# Antibody swaps against a tetratricopeptide repeat protein

This site, on a tetratricopeptide repeat protein from Bradyrhizobium, poses a problem of mixed chemistry. Its helices and loops place acidic side chains among aromatic and aliphatic ones, so a binder has to cover greasy surface without leaving buried charges unpaired. The binder here is an antibody Fv, numbered sequentially along each chain shown.

Target sequence: MALALDDYDRSIRANANRADVFNSRCFTRAIVGRLQEALADCEQSLKMAPNDAYTLDSRALAHLKLGDLDAAIADYDAALNIKPGLDGSLYGRGLAKRKKGDSEGAERDIAAAKAINAGIADVFSHYGVE

Starting design: VH: QVQLVQSGAEVKKPGSSVKVSCKASGGTLLNYHVHWVRQAPGQGLEYLGYIWPLIGYANYNEKFKGRVTITADKSTSTAYMELSSLRSEDTAVYYCARENRHSRYYTEEYWGQGTMVTVSS VL: DVVMTQSPLSLPVTLGQPASISCRSSQSLLDSNGESNLYWFQQRPGQSPRRLIYKVSNRDSGVPDRFSGSGSGTDFTLKISRVEAEDVGVYYCMQSTPSRWTFGQGTKLEIK

All structures and binding outcomes below come from computation, not measurement. In the starting model, heavy CDR-H2 lies against target Phe27, Ile31 and the helix spanning Asp122 to Tyr127. Heavy CDR-H3 reaches target Asp20, Asp52 and Tyr54, while light CDR-L1 meets the target loop at Lys83 and Gly85. Each mutant is built on and compared with the current lead, initially the starting design.

## Light p.Arg100Leu

With light p.Arg100Leu, predicted affinity stays about level with the current lead. Neither arginine nor leucine holds a lasting target contact from this CDR-L3 position, which may explain why removing the charge matters little. Nearby, light Pro98 loses its contact with target Asn117. The swap is not kept.

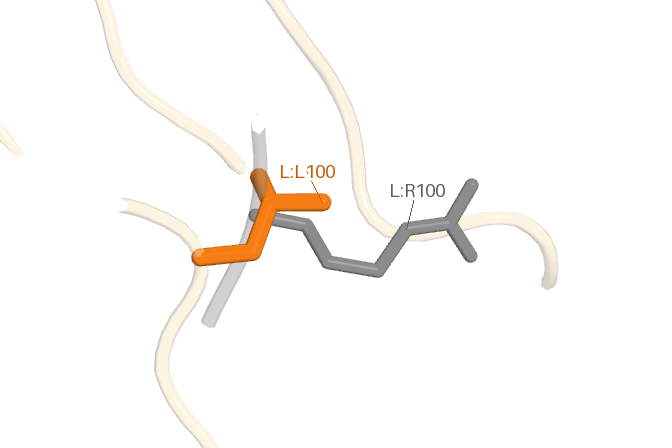
Light p.Arg100Leu, with the old side chain gray and the new one orange; target residues, blue in close-ups, are too distant to appear here. Each close-up shows one of several predicted models, with close polar atoms joined by dashes; some don't hold up in repeat predictions, and the text doesn't count them.

## Heavy p.Leu54Trp

Heavy p.Leu54Trp is expected to weaken binding greatly. The CDR-H2 leucine rests against target Ile31, whereas the mutant cannot be placed reliably on the target. An indole may be too bulky for this spot, although there are no dependable contacts to confirm it. Leucine stays.

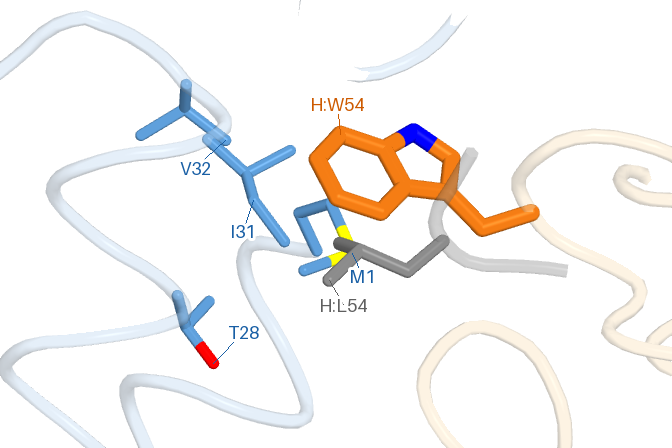
Heavy p.Leu54Trp with target Met1, Thr28, Ile31 and Val32.

## Heavy p.Trp52Tyr and p.Gly56Gln

Heavy p.Trp52Tyr with p.Gly56Gln is modelled as far weaker than the current lead. Heavy Trp52 covers target Phe27, Ile31 and Tyr127, and heavy Gly56 grazes target His126. The mutant has no trustworthy bound structure. A hydroxyl facing nonpolar surface could be costly, as could losing glycine's backbone freedom, but the effects cannot be separated. Both swaps are dropped.

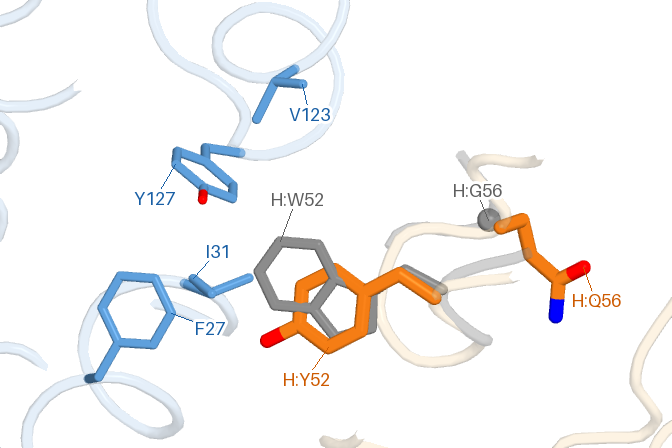
Heavy p.Trp52Tyr and p.Gly56Gln with target Phe27, Ile31, Val123 and Tyr127.

## Heavy p.Arg104Asn

The heavy p.Arg104Asn mutant is predicted to bind more tightly than the current lead. The CDR-H3 arginine lies against target Asp52 and Tyr54, forming a salt bridge with the aspartate. Asparagine replaces that bridge with a hydrogen bond and still touches the tyrosine. Heavy His102 also gains contact with target Tyr54 and a hydrogen bond to target Asp57, suggesting that the loop settles better in this background. This mutant becomes the current lead.

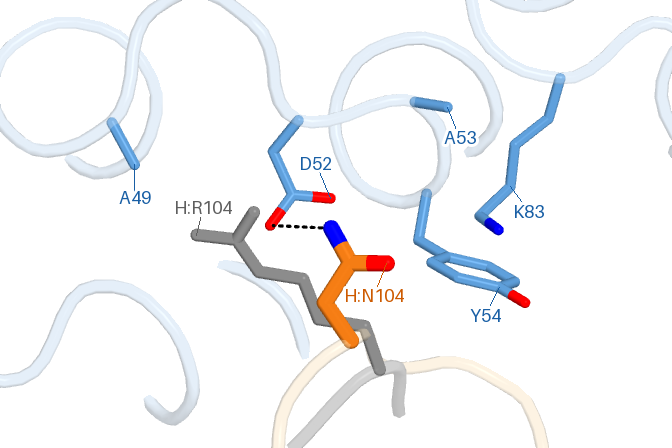
Heavy p.Arg104Asn with target Asp52, Ala53, Tyr54 and Lys83.

## Heavy p.Thr28Val and light p.Asn33Asp

Relative to the current lead, heavy p.Thr28Val with light p.Asn33Asp is predicted to bind about the same. In heavy CDR-H1, valine keeps threonine's contact with target Ala4 and adds target Asp7 and Tyr8. In light CDR-L1, aspartate retains the hydrogen bond to the backbone of target Gly85 and forms a salt bridge with target Lys83. Packing against that glycine is lost, however, as is the contact between heavy Tyr57 and target His126. Gains and losses may cancel, and neither swap is kept.

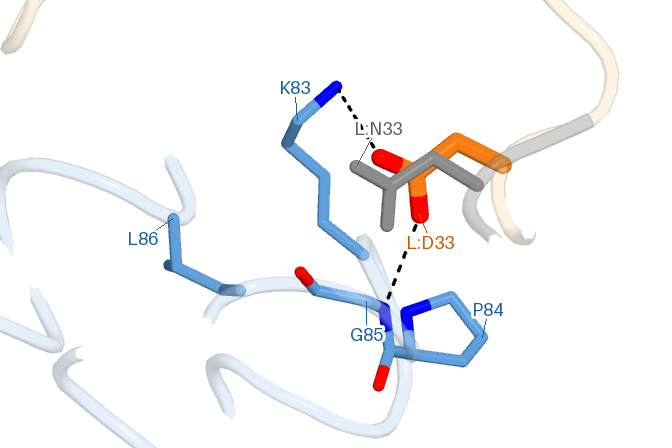
Light p.Asn33Asp with target Lys83, Pro84, Gly85 and Leu86.

## Heavy p.Asn100Lys and p.Asn104Arg

With heavy p.Asn100Lys and p.Asn104Arg, computed affinity improves over the current lead. Heavy Asn100 in CDR-H3 only brushes target Ser24. The longer, cationic lysine hydrogen-bonds to that serine and forms a salt bridge with target Asp20. The restored heavy Arg104 lies against target Asp52 and Tyr54, without asparagine's hydrogen bond.

Both swaps carry forward. The new lead differs from the starting design only by heavy Lys100, so the predicted gain over the start belongs to the lysine, plausibly through charge pairing. Heavy Lys100 together with Asn104 is untested.

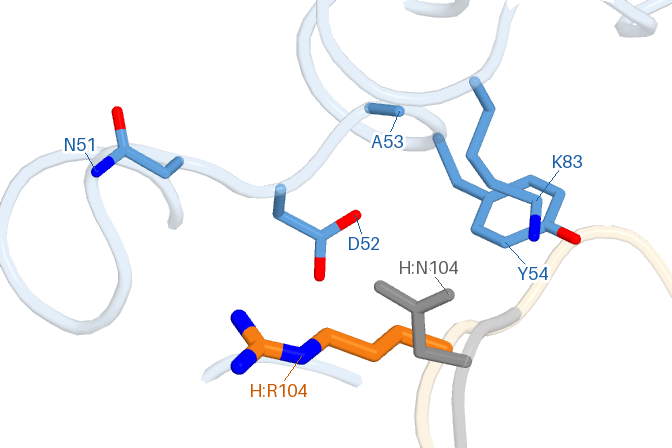
Heavy p.Asn104Arg with target Asn51, Asp52, Tyr54 and Lys83.

## Heavy p.Asn31Phe

Heavy p.Asn31Phe is expected to weaken binding sharply. In the current lead, this CDR-H1 asparagine hydrogen-bonds to target Thr28. Phenylalanine cannot, and instead presses against target Ala4, Tyr8 and Thr28.

Contacts also shift elsewhere. Heavy Leu54 trades target Thr28 for Met1, heavy Tyr57 leaves target His126, and the backbone of heavy His102 loses its hydrogen bond to target Asn23. Light Ser32 gains a hydrogen bond to the backbone of target Gly85. The rigid ring may make its own contacts at the expense of the wider fit. Asparagine stays.

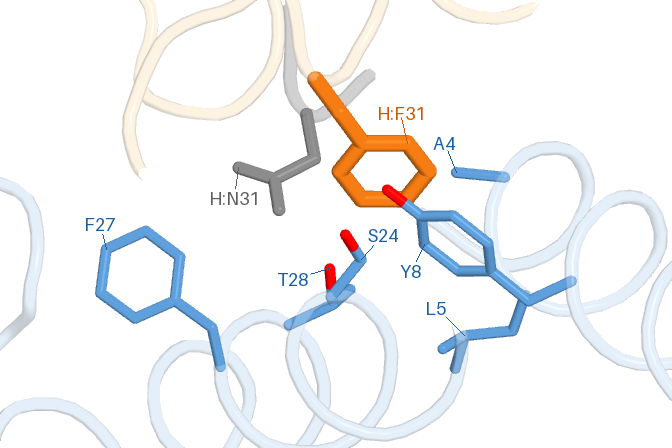
Heavy p.Asn31Phe with target Ala4, Tyr8, Ser24 and Thr28.

## Heavy p.Asn31Gly and p.Tyr105Phe

Against the current lead, heavy p.Asn31Gly with p.Tyr105Phe gives weaker modelled binding. Glycine gives up the hydrogen bond to target Thr28 and only skims target Ala4 and Tyr8. In CDR-H3, phenylalanine keeps tyrosine's contact with target Asp20 but offers no hydroxyl to that polar surface. Light Pro98 also loses touch with target Ile116. Either swap could be responsible, and neither is kept.

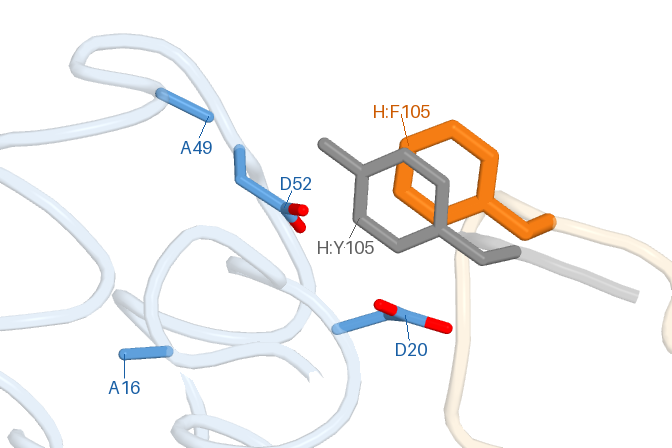
Heavy p.Tyr105Phe with target Ala16, Asp20, Ala49 and Asp52.

## Heavy p.Trp52Phe, light p.Ser32Leu and light p.Ser99Thr

The mutant combining heavy p.Trp52Phe with light p.Ser32Leu and p.Ser99Thr is predicted to bind more tightly than the current lead. Light Ser32 scarcely reaches target Pro84, Gly85 and Ile116, whereas leucine settles against the glycine and isoleucine. Light Thr99 just reaches target Asn117, where serine has no lasting contact. Heavy Phe52 keeps target Ile31 but gives up tryptophan's contacts with target Phe27 and Tyr127, and heavy Asn31 loses its hydrogen bond to target Thr28.

Nonpolar packing by light Leu32 is a plausible source of the gain, but no mutant isolates it. All three swaps carry forward.

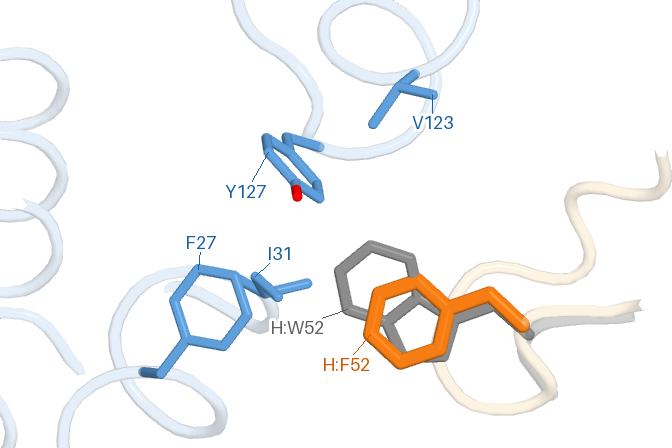
Heavy p.Trp52Phe with target Phe27, Ile31, Val123 and Tyr127.

## Heavy p.Leu54Val and p.Tyr105Leu

Relative to the current lead, heavy p.Leu54Val with p.Tyr105Leu is expected to bind much the same. The shorter valine holds target Ile31 but no longer reaches target Thr28. Heavy Leu105 preserves tyrosine's packing against target Ala16 and Asp20 and adds target Asn17.

Meanwhile, heavy Phe52 picks up target Phe27, heavy Arg104 forms a salt bridge with target Asp52, and heavy His102 leaves target Ser58. Aliphatic side chains seem adequate at both swapped positions, at least together. The lead is unchanged.

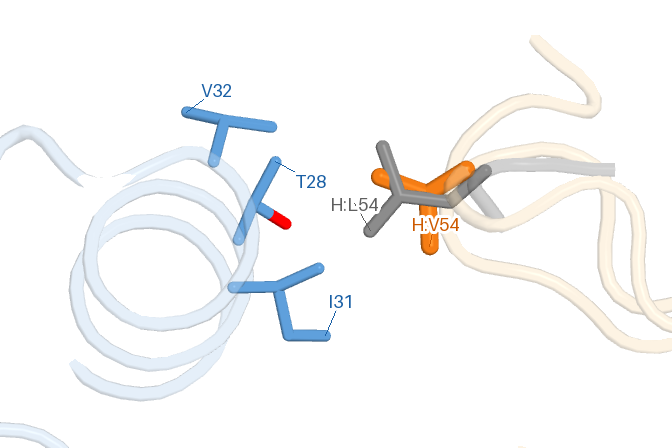
Heavy p.Leu54Val with target Thr28, Ile31 and Val32.

## Heavy p.Tyr57Gln and light p.Glu35Trp

With heavy p.Tyr57Gln and light p.Glu35Trp, predicted affinity falls far below that of the current lead. Heavy Tyr57 in CDR-H2 spans target Asp122, Val123 and His126, while light Glu35 in CDR-L1 forms a salt bridge with target Lys83. The mutant's placement is too uncertain to assign new contacts. Losing the ring, exchanging the charge for a bulky indole, or both may be to blame. Neither swap is kept.

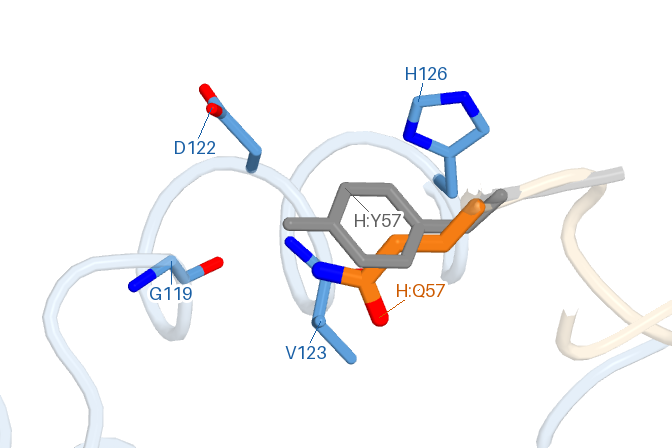
Heavy p.Tyr57Gln, with the mutant overlaid on the earlier design's pose, beside target Gly119, Asp122, Val123 and His126.

## Heavy p.Asn31Leu, light p.Leu32Arg and light p.Ser36Thr

Heavy p.Asn31Leu with light p.Leu32Arg and p.Ser36Thr is expected to leave binding roughly as it is. Heavy Asn31 now only grazes target Ser24 and Thr28, and leucine instead rests against target Tyr8. Light Arg32 keeps the contact with target Gly85 but loses target Ile116. Light position 36 has no stable target contact with either side chain. New packing in one loop may offset lost packing in another. The lead is unchanged.

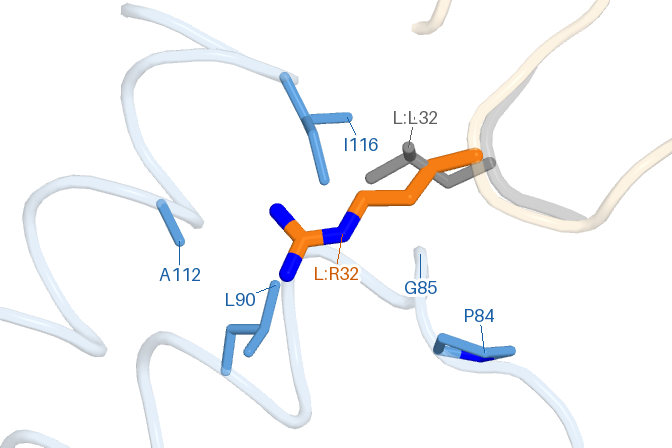
Light p.Leu32Arg with target Pro84, Gly85, Leu90, Ala112 and Ile116.

## Heavy p.Phe52His, p.Ile55Tyr and p.Tyr57Asp

Against the current lead, heavy p.Phe52His, p.Ile55Tyr and p.Tyr57Asp together give far weaker modelled binding. In the lead, heavy Phe52 touches target Ile31, heavy Ile55 covers target His126 and Tyr127, and heavy Tyr57 lies along the same helix.

The mutant docks differently. Heavy Tyr55 rests on target Arg18, heavy His52 brushes that arginine, and heavy Asp57 finds no lasting partner. A more polar CDR-H2 probably suits the original patch poorly, particularly with a carboxylate near target Asp122. The individual effects are unknown, and all three swaps are dropped.

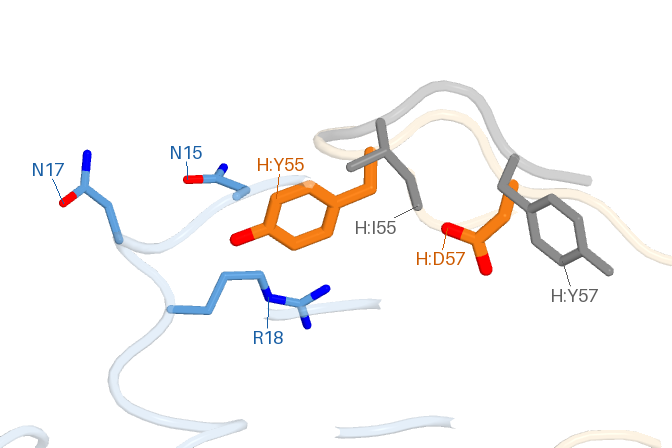
Heavy p.Ile55Tyr and p.Tyr57Asp, with the old binder overlaid on the new pose, beside target Asn15, Asn17 and Arg18.

## Heavy p.Gly56Trp, p.Tyr57Ser and p.Arg104Met

The mutant carrying heavy p.Gly56Trp, p.Tyr57Ser and p.Arg104Met is predicted to bind much less tightly than the current lead. Despite its size, tryptophan only skims target His126, as glycine does. Serine loses tyrosine's hold on target Asp122, Val123 and His126. Methionine keeps arginine's contacts with target Asp52 and Tyr54 and adds target Ala53 and Lys83, though it carries no charge.

Heavy Phe52 also leaves target Ile31, and heavy His102 leaves target Ser58. A loosened CDR-H2 is a reasonable explanation, but no single swap can be blamed. None is kept.

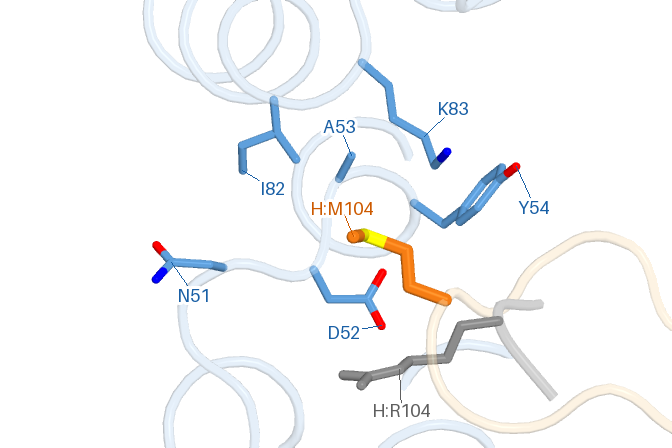
Heavy p.Arg104Met with target Asp52, Ala53, Tyr54 and Lys83.

## Heavy p.Tyr105Ala

Relative to the current lead, heavy p.Tyr105Ala is predicted to bind far worse. Tyrosine lies against target Ala16 and Asp20, and alanine holds neither. Heavy His102 also loses its backbone hydrogen bond to target Asn23, its packing against target Tyr54 and its hydrogen bond to target Asp57. Since leucine is tolerated here in a paired mutant, the position probably needs bulk to seat CDR-H3 more than it needs an aromatic ring. Tyrosine stays.

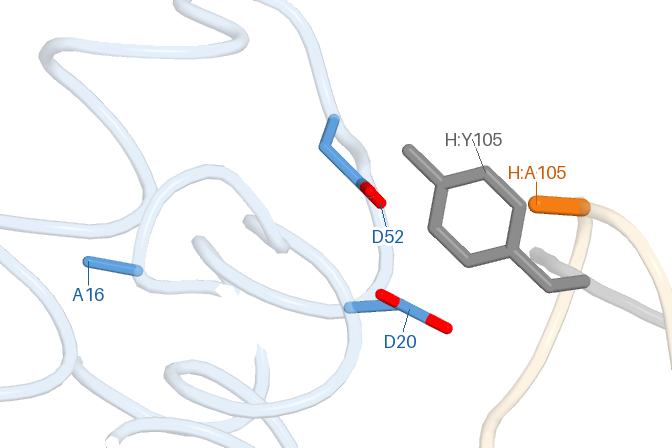
Heavy p.Tyr105Ala with target Ala16, Asp20 and Asp52.

## Heavy p.Leu54Val and light p.Asn33Asp

With heavy p.Leu54Val and light p.Asn33Asp, computed affinity remains close to that of the current lead. Valine again keeps target Ile31 and loses target Thr28. Light Asp33 retains asparagine's hydrogen bond to the backbone of target Gly85, though not the packing there, and forms a salt bridge with target Lys83. Light Glu35 loses its own bridge to that lysine, so one acid appears simply to replace the other. Neither swap is kept.

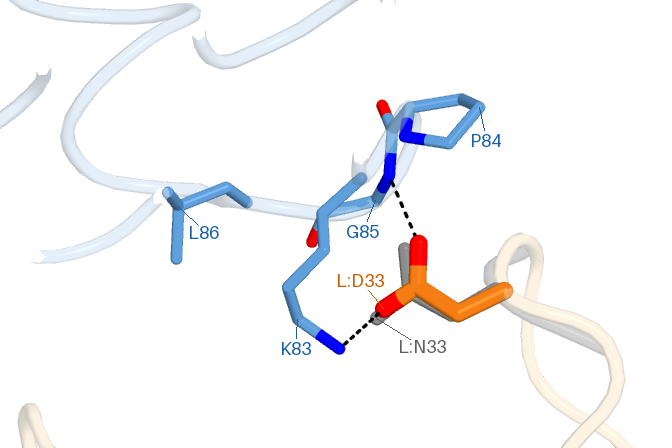
Light p.Asn33Asp beside target Lys83, Pro84, Gly85 and Leu86.

## The resulting design

The best design overall carries heavy p.Trp52Phe and p.Asn100Lys with light p.Ser32Leu and p.Ser99Thr. It is predicted to bind far better than the starting design, and its interface is modelled with confidence.

Final sequence: VH: QVQLVQSGAEVKKPGSSVKVSCKASGGTLLNYHVHWVRQAPGQGLEYLGYIFPLIGYANYNEKFKGRVTITADKSTSTAYMELSSLRSEDTAVYYCAREKRHSRYYTEEYWGQGTMVTVSS VL: DVVMTQSPLSLPVTLGQPASISCRSSQSLLDLNGESNLYWFQQRPGQSPRRLIYKVSNRDSGVPDRFSGSGSGTDFTLKISRVEAEDVGVYYCMQSTPTRWTFGQGTKLEIK

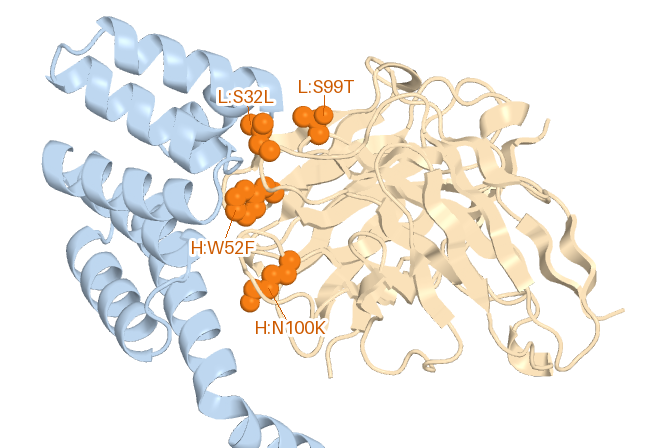
The whole final complex, with the target pale blue, the binder pale orange and the side chains that differ from the start as orange spheres.

## What this target wants from a binder

The predictions favor a largely nonpolar heavy CDR-H2. Heavy Phe52 and a modest aliphatic residue at heavy 54 cover target Ile31, while heavy Ile55 and Tyr57 cover the target helix around His126. Every mutant replacing heavy Tyr57 or Gly56 fares far worse, although each also carries other swaps.

In heavy CDR-H3, they favor polar partners for the target's acids, backed by enough bulk. Heavy Lys100 pairs with target Asp20, which also accepts a hydrogen bond from heavy Ser103. Heavy His102, never swapped, lies against target Phe27, Tyr54 and Ser58 and hydrogen-bonds to target Asn23 and Asp57. Arginine or asparagine can serve at heavy 104 beside target Asp52, and heavy 105 suits a large side chain such as tyrosine or leucine.

In light CDR-L1, the favored arrangement has Glu35 paired with target Lys83, Asn33 hydrogen-bonded to the backbone of target Gly85 and, less certainly, Leu32 against target Ile116. A second acid near that lysine brings no evident gain.

The predictions argue against tryptophan at heavy 54, phenylalanine at heavy 31, alanine at heavy 105, and combinations that exchange the heavy Tyr57 ring for a smaller polar or acidic side chain.